Client: The target is the NAD(P)-binding domain-containing protein from Talaromyces marneffei.

Target sequence: MPTPHYNSPHAIIITLVSVKGVVFDKQGTPFLTHVARNIAQSLKESTTASEKTKVVYMSAMGAGESFPNLNFLMRGLVKVTPLAKQFIDHKGAEDTLMALANEGGNDGNKVVATIVRLVMLTNGAEAEVEGLGENGEKASFMPKVSRASVARFMVDAALESEWDDKVAVIANVSSRGHWI

Starting minibinder: MEFDEEKRKELIKKIFKEFEKSKPDKKTKILLINSASDDDDDDHKEMLKLFLKILKKYPKTRVIRANFLD

Predicted complex (target, then binder):
């Protein structure tokens, strides 16, 4: 049994990503969802104290209600590949963490969740980030965000309150200064 | 295998159990839970490096990389 909750962290950043089967275990089991459930259960057992714990979860645009806002090429790709299962798995994890946050409802056992839905990742420099709506309603055809920007955003979300209890599709702000 | 779920549960419990052993005055402020399978993919490693670079500036940060699929 977990013991004193005074050892609970202030913030937990969850980055469960892998390109070699971590997301899609061999049986197609909802891996991300199950890990999120285990974390949620441990937090319930650990956070009965008065201190707030913040959880920041790395998800993907395409999860849940953000799927229709993917461009048509990506929607088509998802339908013919295992990506559909991955997006469903991300949604299960998101729902688990958001349900935990909503269940508390007061400061005595409060968990605060931020769901960060990533768009196409790049290796560009850290740059300004904007939210594209909870479901990517404002997304361009192929929105992009650098890995450096994602890391900065998620650490900031863990330490600050702006994105508490929110779902964010994030992308780098376009700074192209185009004449048209 | 279905017992992969029990291994995940055990790993998560172990993470929080080890975390609970921390002395109160050394309480962790930021916990990063990252997949430990540490893929050969350079992009995944780059993301982790970027998190670690930022987190160096924050005392009482702990990074736990766990293999949730073995």
């Amino acid at each position: 049994m977990p013991t004193p909750h005074y050892n609970s962290p202030h913030a937990i950043i969850i980055t469960l990503v892998s390109v070699k089967g971590v997301v899609f275990d061999k049986q197609g089991t909802p891996f991300l969802t199950h890990v999120a459930r285990n974390i949620a259960q441990s937090l319930k057992e650990s956070t009965t104290a008065s201190e707030k714990t913040k959880v920041v979860y790395m998800s993907a645009m395409g999860a849940g209600e953000s799927f229709p806002n993917l461009n048509f090429l990506m929607r088509g790709l998802v339908k013919v590949t295992p990506l559909a299962k991955q997006f469903i798995d991300h949604k299960g994890a998101e729902d688990t963490l958001m349900a935990l946050a909503n269940e508390g409802g007061n400061d005595g056992n409060k968990v605060v969740a931020t769901i960060v839905r990533l768009v196409m990742l790049t290796n560009g420099a850290e740059a300004e980030v904007e939210g594209l709506g909870e479901n990517g309603e404002k997304a361009s055809f192929m929105p992009k965000v650098s890995r450096a920007s994602v890391a900065r955003f998620m650490v900031d979300a863990a330490l600050e309150s702006e994105w508490d209890d929110k779902v964010a599709v994030i992308a780098n702000v376009s700074s192209r200064g185009h004449w048209i | 295998m279905e017992f992969d779920e029990e291994k995940r549960k055990e790993l998560i419990k172990k993470i929080f159990k080890e975390f609970e052993k921390s002395k109160p005055d050394k309480k962790t402020k930021i916990l990063l839970i990252n997949s430990a399978s540490d893929d050969d993919d350079d992009d995944h490693k780059e993301m982790l490096k970027l998190f670690l670079k930022i987190l160096k500036k924050y005392p009482k940060t702990r990074v736990i990389r766990a293999n949730f699929l073995d």

Consultant: All structures and binding outcomes here are computed by a model, not measured.

Client: What happens with p.Arg8Lys and p.Leu31Phe together?

Consultant: Binder Arg8, in the first helix, rests on target Val35. Leu31, in the first strand, touches target Pro9 and Ile12 and pairs its backbone with Ala11 and Ile13. Predicted affinity is lower. The pose shifts, Lys8 forms a salt bridge with target Asp25, and the new phenylalanine keeps the pairing but loses Pro9. The helix also loses contact with target Ile39 and Leu43, a possible cost that cannot be assigned to either change.

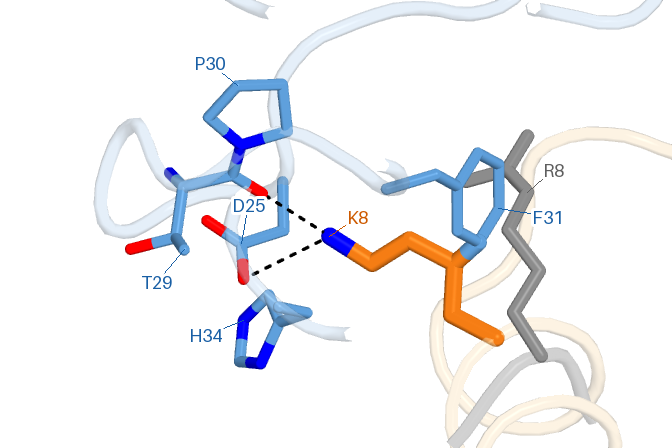
The p.Arg8Lys site near target Asp25, Thr29 and Phe31, with the old side chain gray, the new one orange and target residues blue. Each close-up shows one of several predicted models, with close polar atoms joined by dashes; a bond that most other predictions lack is treated as absent in the text.

Client: And p.Ser35Asn, just past that strand?

Consultant: Binder Ser35 hydrogen-bonds to the backbone of target Thr15 and Val17. Predicted affinity is about the same. In a shifted pose, asparagine keeps the Val17 bond and trades Thr15 for contact with target Leu16, so either small polar residue seems to fit.

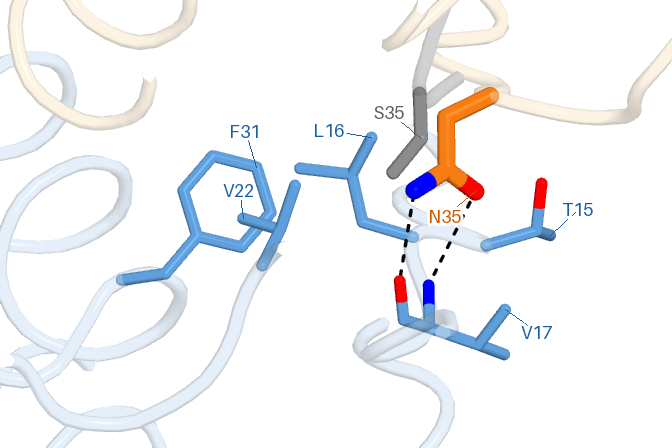
The p.Ser35Asn site with target Thr15, Leu16 and Val17.

Client: What about p.Leu31Glu alone?

Consultant: This replaces the leucine lying against target Pro9 and Ile12, and the mutant is expected to be a weaker binder. The backbone pairing survives, but both side-chain contacts go and the pose moves. A carboxylate is probably a poor match for that nonpolar patch.

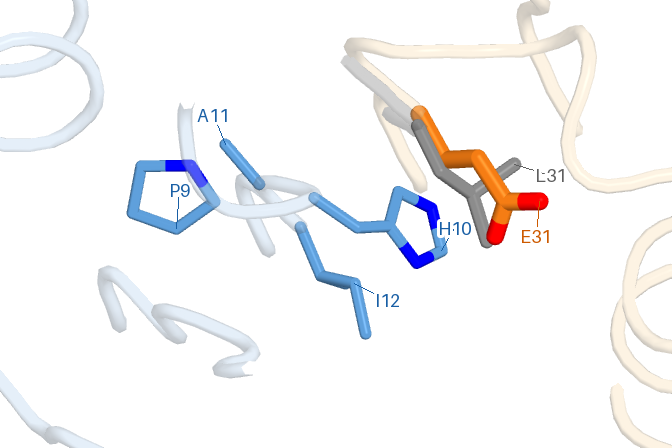
The p.Leu31Glu site with target Pro9, Ala11 and Ile12.

Client: How does p.Ile30Asp fare?

Consultant: Binder Ile30, on the same strand, sits against target Leu159. Predicted affinity is far lower, and the model finds no reliable binding arrangement. Aspartate likely hurts by putting a charge in a hydrophobic spot, and it also favors strands much less than isoleucine does.

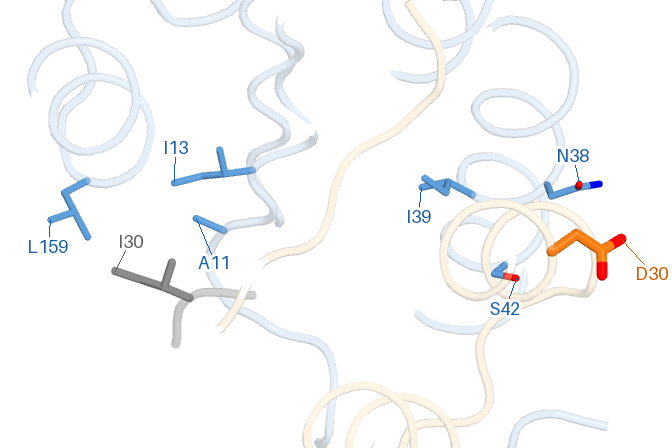
The p.Ile30Asp change laid onto the baseline pose, near target Ala11, Ile13 and Leu159.

Client: And p.Ile33Glu?

Consultant: Binder Ile33 nestles against target Ile12 and Ile39, and its backbone pairs with Ile13 and Thr15. This is expected to be a much weaker binder, again without a trustworthy pose. Burying a charge between isoleucines would be costly, which probably explains it.

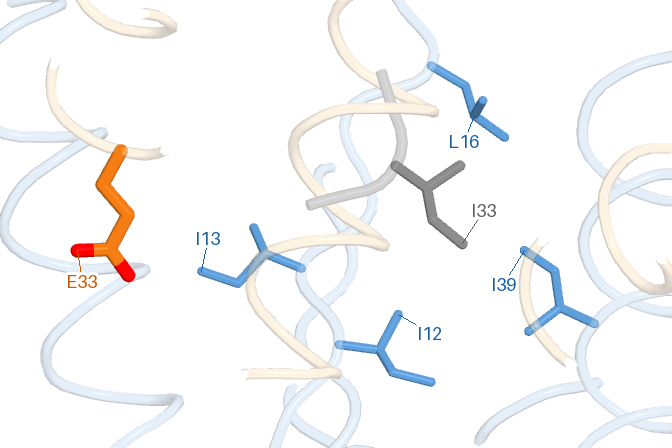
The p.Ile33Glu change laid onto the baseline pose, near target Ile12, Ile13 and Ile39.

Client: What if p.Lys9Leu, p.Phe19Lys and p.Phe51His are combined?

Consultant: In the binder's first helix, Lys9 grazes target Asn38, and Phe19 touches Ser8 and Pro9. In the second, Phe51 covers target Ile13, Thr15, Met58, Ala151, Met154 and Val155. Predicted affinity hardly moves. Leu9 stays marginal, Lys19 hydrogen-bonds to the backbone of target Asn7 and Ser8, and His51 retains only Ala151. Gains and losses may cancel, but the changes cannot be separated. The starting design remains the baseline.

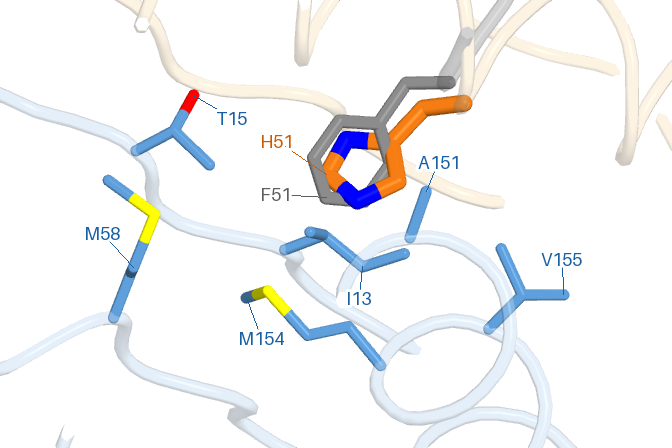
The p.Phe51His site with target Ile13, Ala151, Met154 and Val155.

Client: What do p.Glu2Gln and p.Phe16Leu do?

Consultant: Binder Glu2 has no stable contact, while Phe16, in the first helix, lies against target Ile12, Ile39, Ser42 and Leu43. The mutant is expected to be a stronger binder and becomes the baseline. Gln2 stays free and the new leucine touches target Asn38. The pose shifts, bringing binder Phe3 onto target Phe24 and Leu11 onto target Phe31. A smaller side chain may let the helix settle differently, though neither change is tested alone.

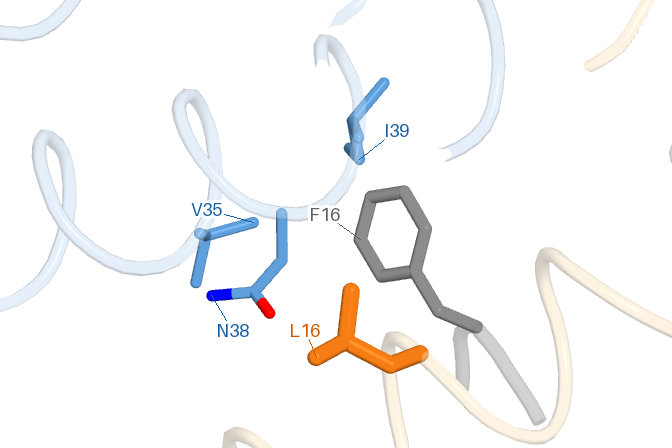
The p.Phe16Leu site with target Val35, Asn38 and Ile39.

Client: How about p.Leu48Ala?

Consultant: Binder Leu48, in the second helix, makes no lasting contact with the target. Predicted affinity is lower. Alanine makes none either, but distant contacts disappear, including the salt bridge from binder Arg8 to target Asp25. Local contacts do not explain this; the leucine may support the binder's own fold.

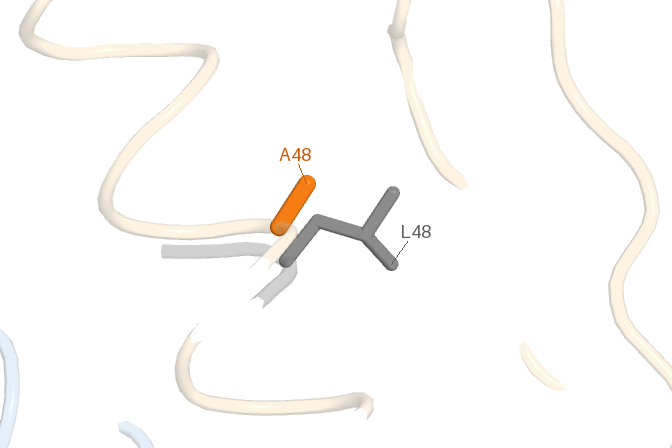
The p.Leu48Ala site, with no target residue close enough to draw.

Client: And p.Phe3Leu with p.Glu20Arg?

Consultant: At either end of the first helix, binder Phe3 touches target Val22, Phe24 and Asp25, and Glu20 hydrogen-bonds to target Ser42. Together the changes are expected to give a weaker binder. Leu3 has no steady partner and Arg20 only brushes Ser42. Losing the aromatic contact, the hydrogen bond or both could be responsible.

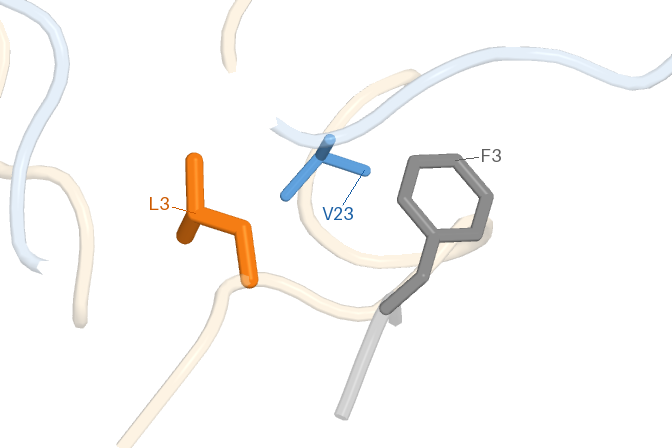
The p.Phe3Leu site with target Val23.

Client: What comes of p.Ile12Phe, p.Asp25His and p.Lys29Val?

Consultant: Binder Ile12 lies against target Phe31, His34 and Val35. Its loop residue Asp25 makes a backbone hydrogen bond to target His10, and Lys29, in the strand, bonds to Ser8 and pairs with Ala11. Predicted affinity is lower. The pose shifts: Phe12 moves to target Asn38 and Ser42, His25 loses contact, and Val29 touches Ile13, leaving binder Thr28 to pair with Ala11. Altered strand pairing may contribute, but no single change can be blamed.

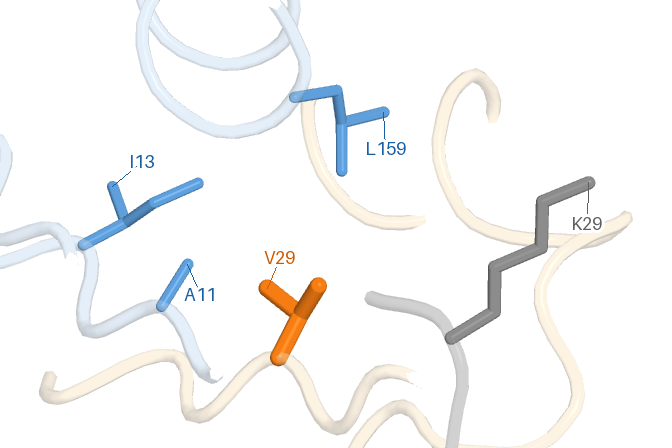
The p.Lys29Val site with target Ala11, Ile13 and Leu159.

Client: What about p.Glu20Phe, p.Lys29Asn and p.Tyr58Arg?

Consultant: Binder Glu20 bonds to target Ser42, Lys29 engages Ser8 and Ala11, and Tyr58, just beyond the second helix, rests on Leu159. Predicted affinity is higher, and all three are carried forward. In a shifted pose, Phe20 spreads across target His10, Leu43, Ser46, Thr47 and Thr53, while Asn29 pairs with the backbone of Pro9 and Ala11. Arg58 touches target Val155 and Leu159 and forms a salt bridge with Asp156, despite the like charge of nearby Arg152. The ring's broad contact and the charge pair are both plausible contributors, though neither is isolated.

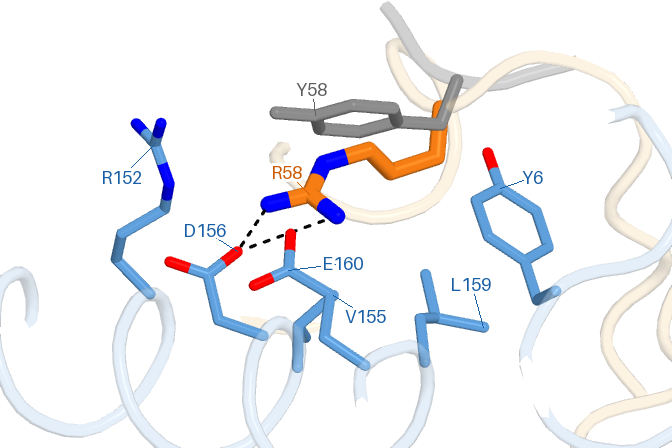
The p.Tyr58Arg site with target Arg152, Val155, Asp156 and Leu159.

Client: And p.Thr28Ile?

Consultant: Binder Thr28, in the first strand, hydrogen-bonds to the backbone of target Ser8 and touches Pro9, His10 and Leu159. The mutant is expected to be a stronger binder, making it the new baseline. Isoleucine gives up that bond but stays against Pro9 and Leu159, while binder Asn29 gains a bond to the Pro9 backbone. Isoleucine keeps threonine's strand-friendly branching and probably suits these nonpolar neighbors better.

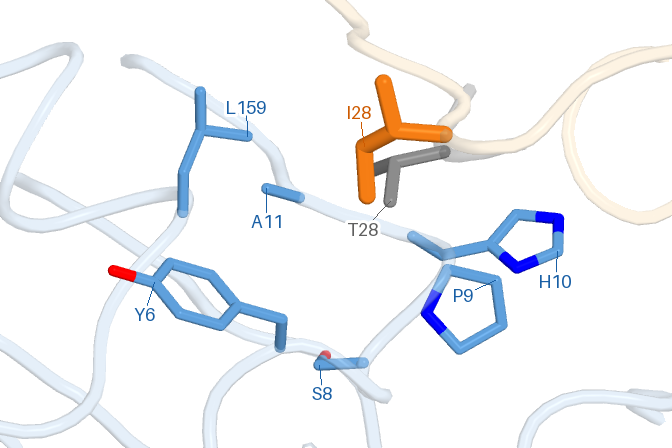
The p.Thr28Ile site with target Ser8, Pro9, His10 and Leu159.

Client: What does p.Lys23Arg do?

Consultant: Binder Lys23 sits in a loop, with no consistent target contact in this baseline. Predicted affinity is lower. Arginine just skims target His10 and Glu51, while hydrogen bonds from binder Phe19 to His10 and Asn29 to Pro9 disappear. The larger charged group may disturb this edge, but the contacts leave the cause uncertain.

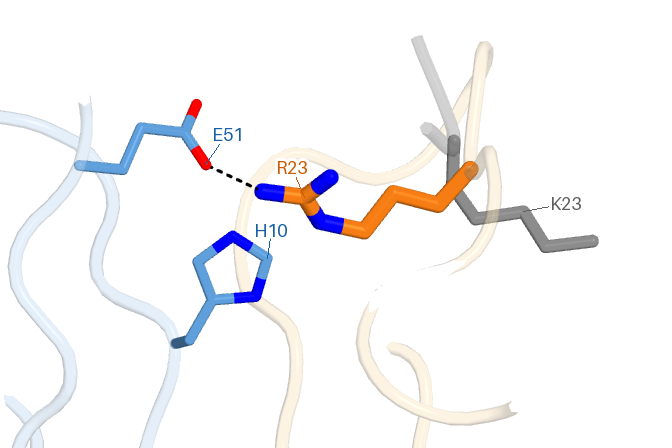
The p.Lys23Arg site with target His10 and Glu51.

Client: How does p.Arg8Thr do alongside p.Ser35Asn?

Consultant: Binder Arg8 now touches target Val35 and bonds to Asn38, and Ser35 lies against target Leu16 and Val17. Predicted affinity is essentially unchanged. Thr8 touches target His34 instead, and Asn35 keeps Leu16 and the backbone bond to Val17. Arginine's contacts appear replaceable here.

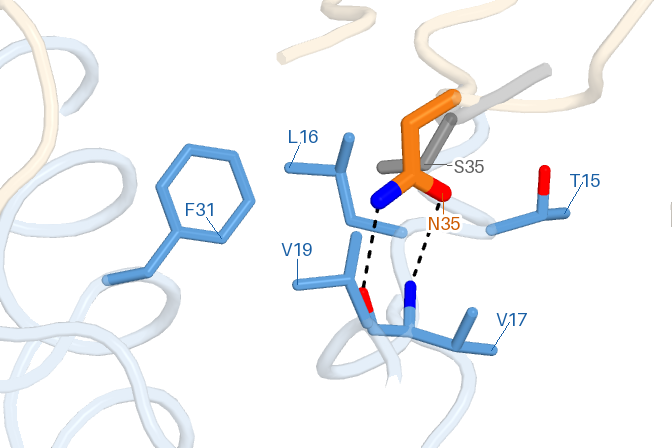
The p.Ser35Asn site with target Leu16, Val17 and Val19.

Client: And p.Met1Gly with p.Asp41Ala?

Consultant: Neither binder residue, at the N-terminus or in the loop before the second helix, holds a steady contact. The mutant is expected to bind about as well as the baseline. Gly1 grazes target Val23 and Ala41 stays free, consistent with peripheral positions.

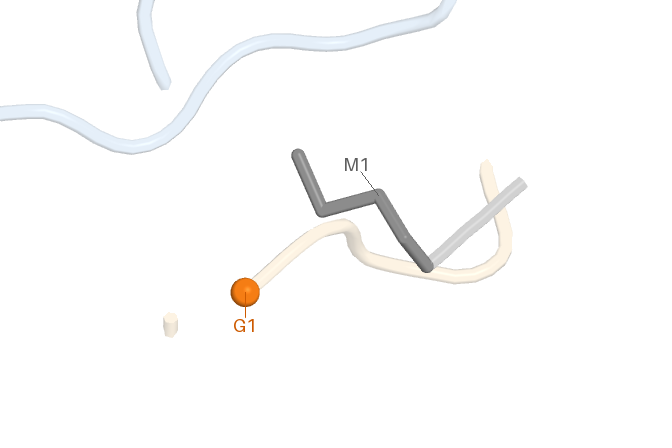
The p.Met1Gly site, with no target residue close enough to draw.

Client: What about p.Asp70Ser?

Consultant: The binder's C-terminal Asp70 hydrogen-bonds to target Ser18 and the backbone of Val19 and Lys20, and touches Phe31. There is no appreciable difference in predicted affinity. Serine keeps the Val19 bond and touches target Val23 and Phe31, so aspartate's wider network seems dispensable.

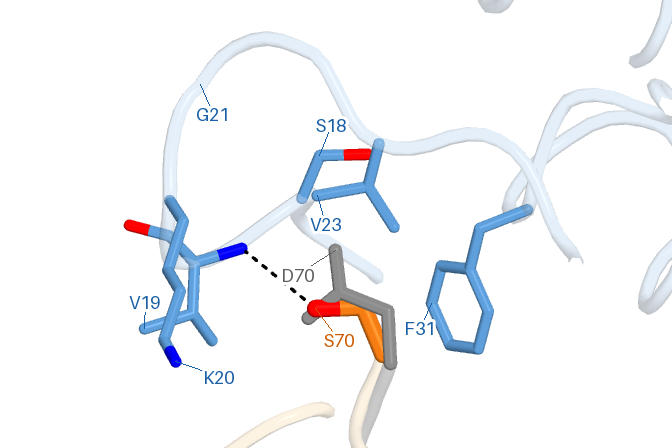
The p.Asp70Ser site with target Ser18, Val19, Lys20, Val23 and Phe31.

Client: Which design is best overall?

Consultant: The baseline carrying p.Glu2Gln, p.Phe16Leu, p.Glu20Phe, p.Thr28Ile, p.Lys29Asn and p.Tyr58Arg. Its predicted affinity is far higher than the starting design's, and its interface is modelled with confidence.

Final sequence: MQFDEEKRKELIKKILKEFFKSKPDKKINILLINSASDDDDDDHKEMLKLFLKILKKRPKTRVIRANFLD

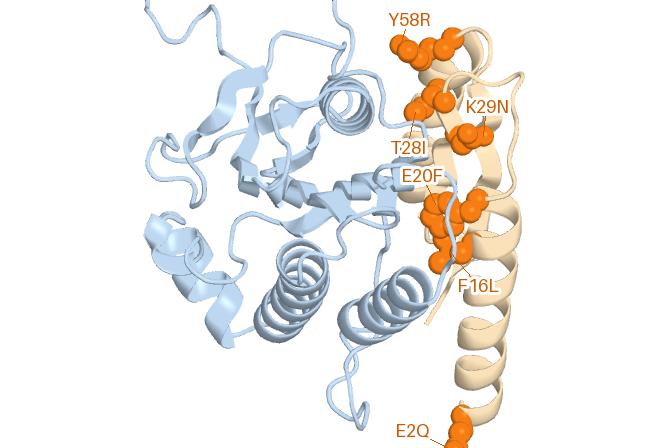
The whole final complex, with the target pale blue, the binder pale orange and side chains that differ from the start as orange spheres.

Client: So what does this target want from a binder?

Consultant: The predictions favor a strand that pairs with the target backbone from Pro9 to Thr15 and carries hydrophobic side chains. Binder Ile28 meets target Pro9 and Leu159, Leu31 meets target Ile12, and Ile33 meets Ile12 and Ile39. Position 30 also appears to need a nonpolar residue.

Helices flank that strand. On the first, binder Ile12, Leu16 and the aromatic Phe20 follow the target from Asn38 to Ser46. On the second, Met47, Leu50, Phe51 and Ile54 cover the target from Arg147 to Val155, with binder Asp43 pairing with Arg147 and Arg58 resting on Leu159. Support for Leu16, Phe20, Asn29 and Arg58 comes only from combined changes, and histidine is tolerated at 51 in one combination. Binder positions 35 and 70 accept the small polar alternatives tried.

Above all, the predictions argue against acidic residues at binder positions 30, 31 and 33. They also disfavor trimming Leu48 to alanine or swapping Lys23 for arginine, even though neither original residue steadily touches the target when it is changed.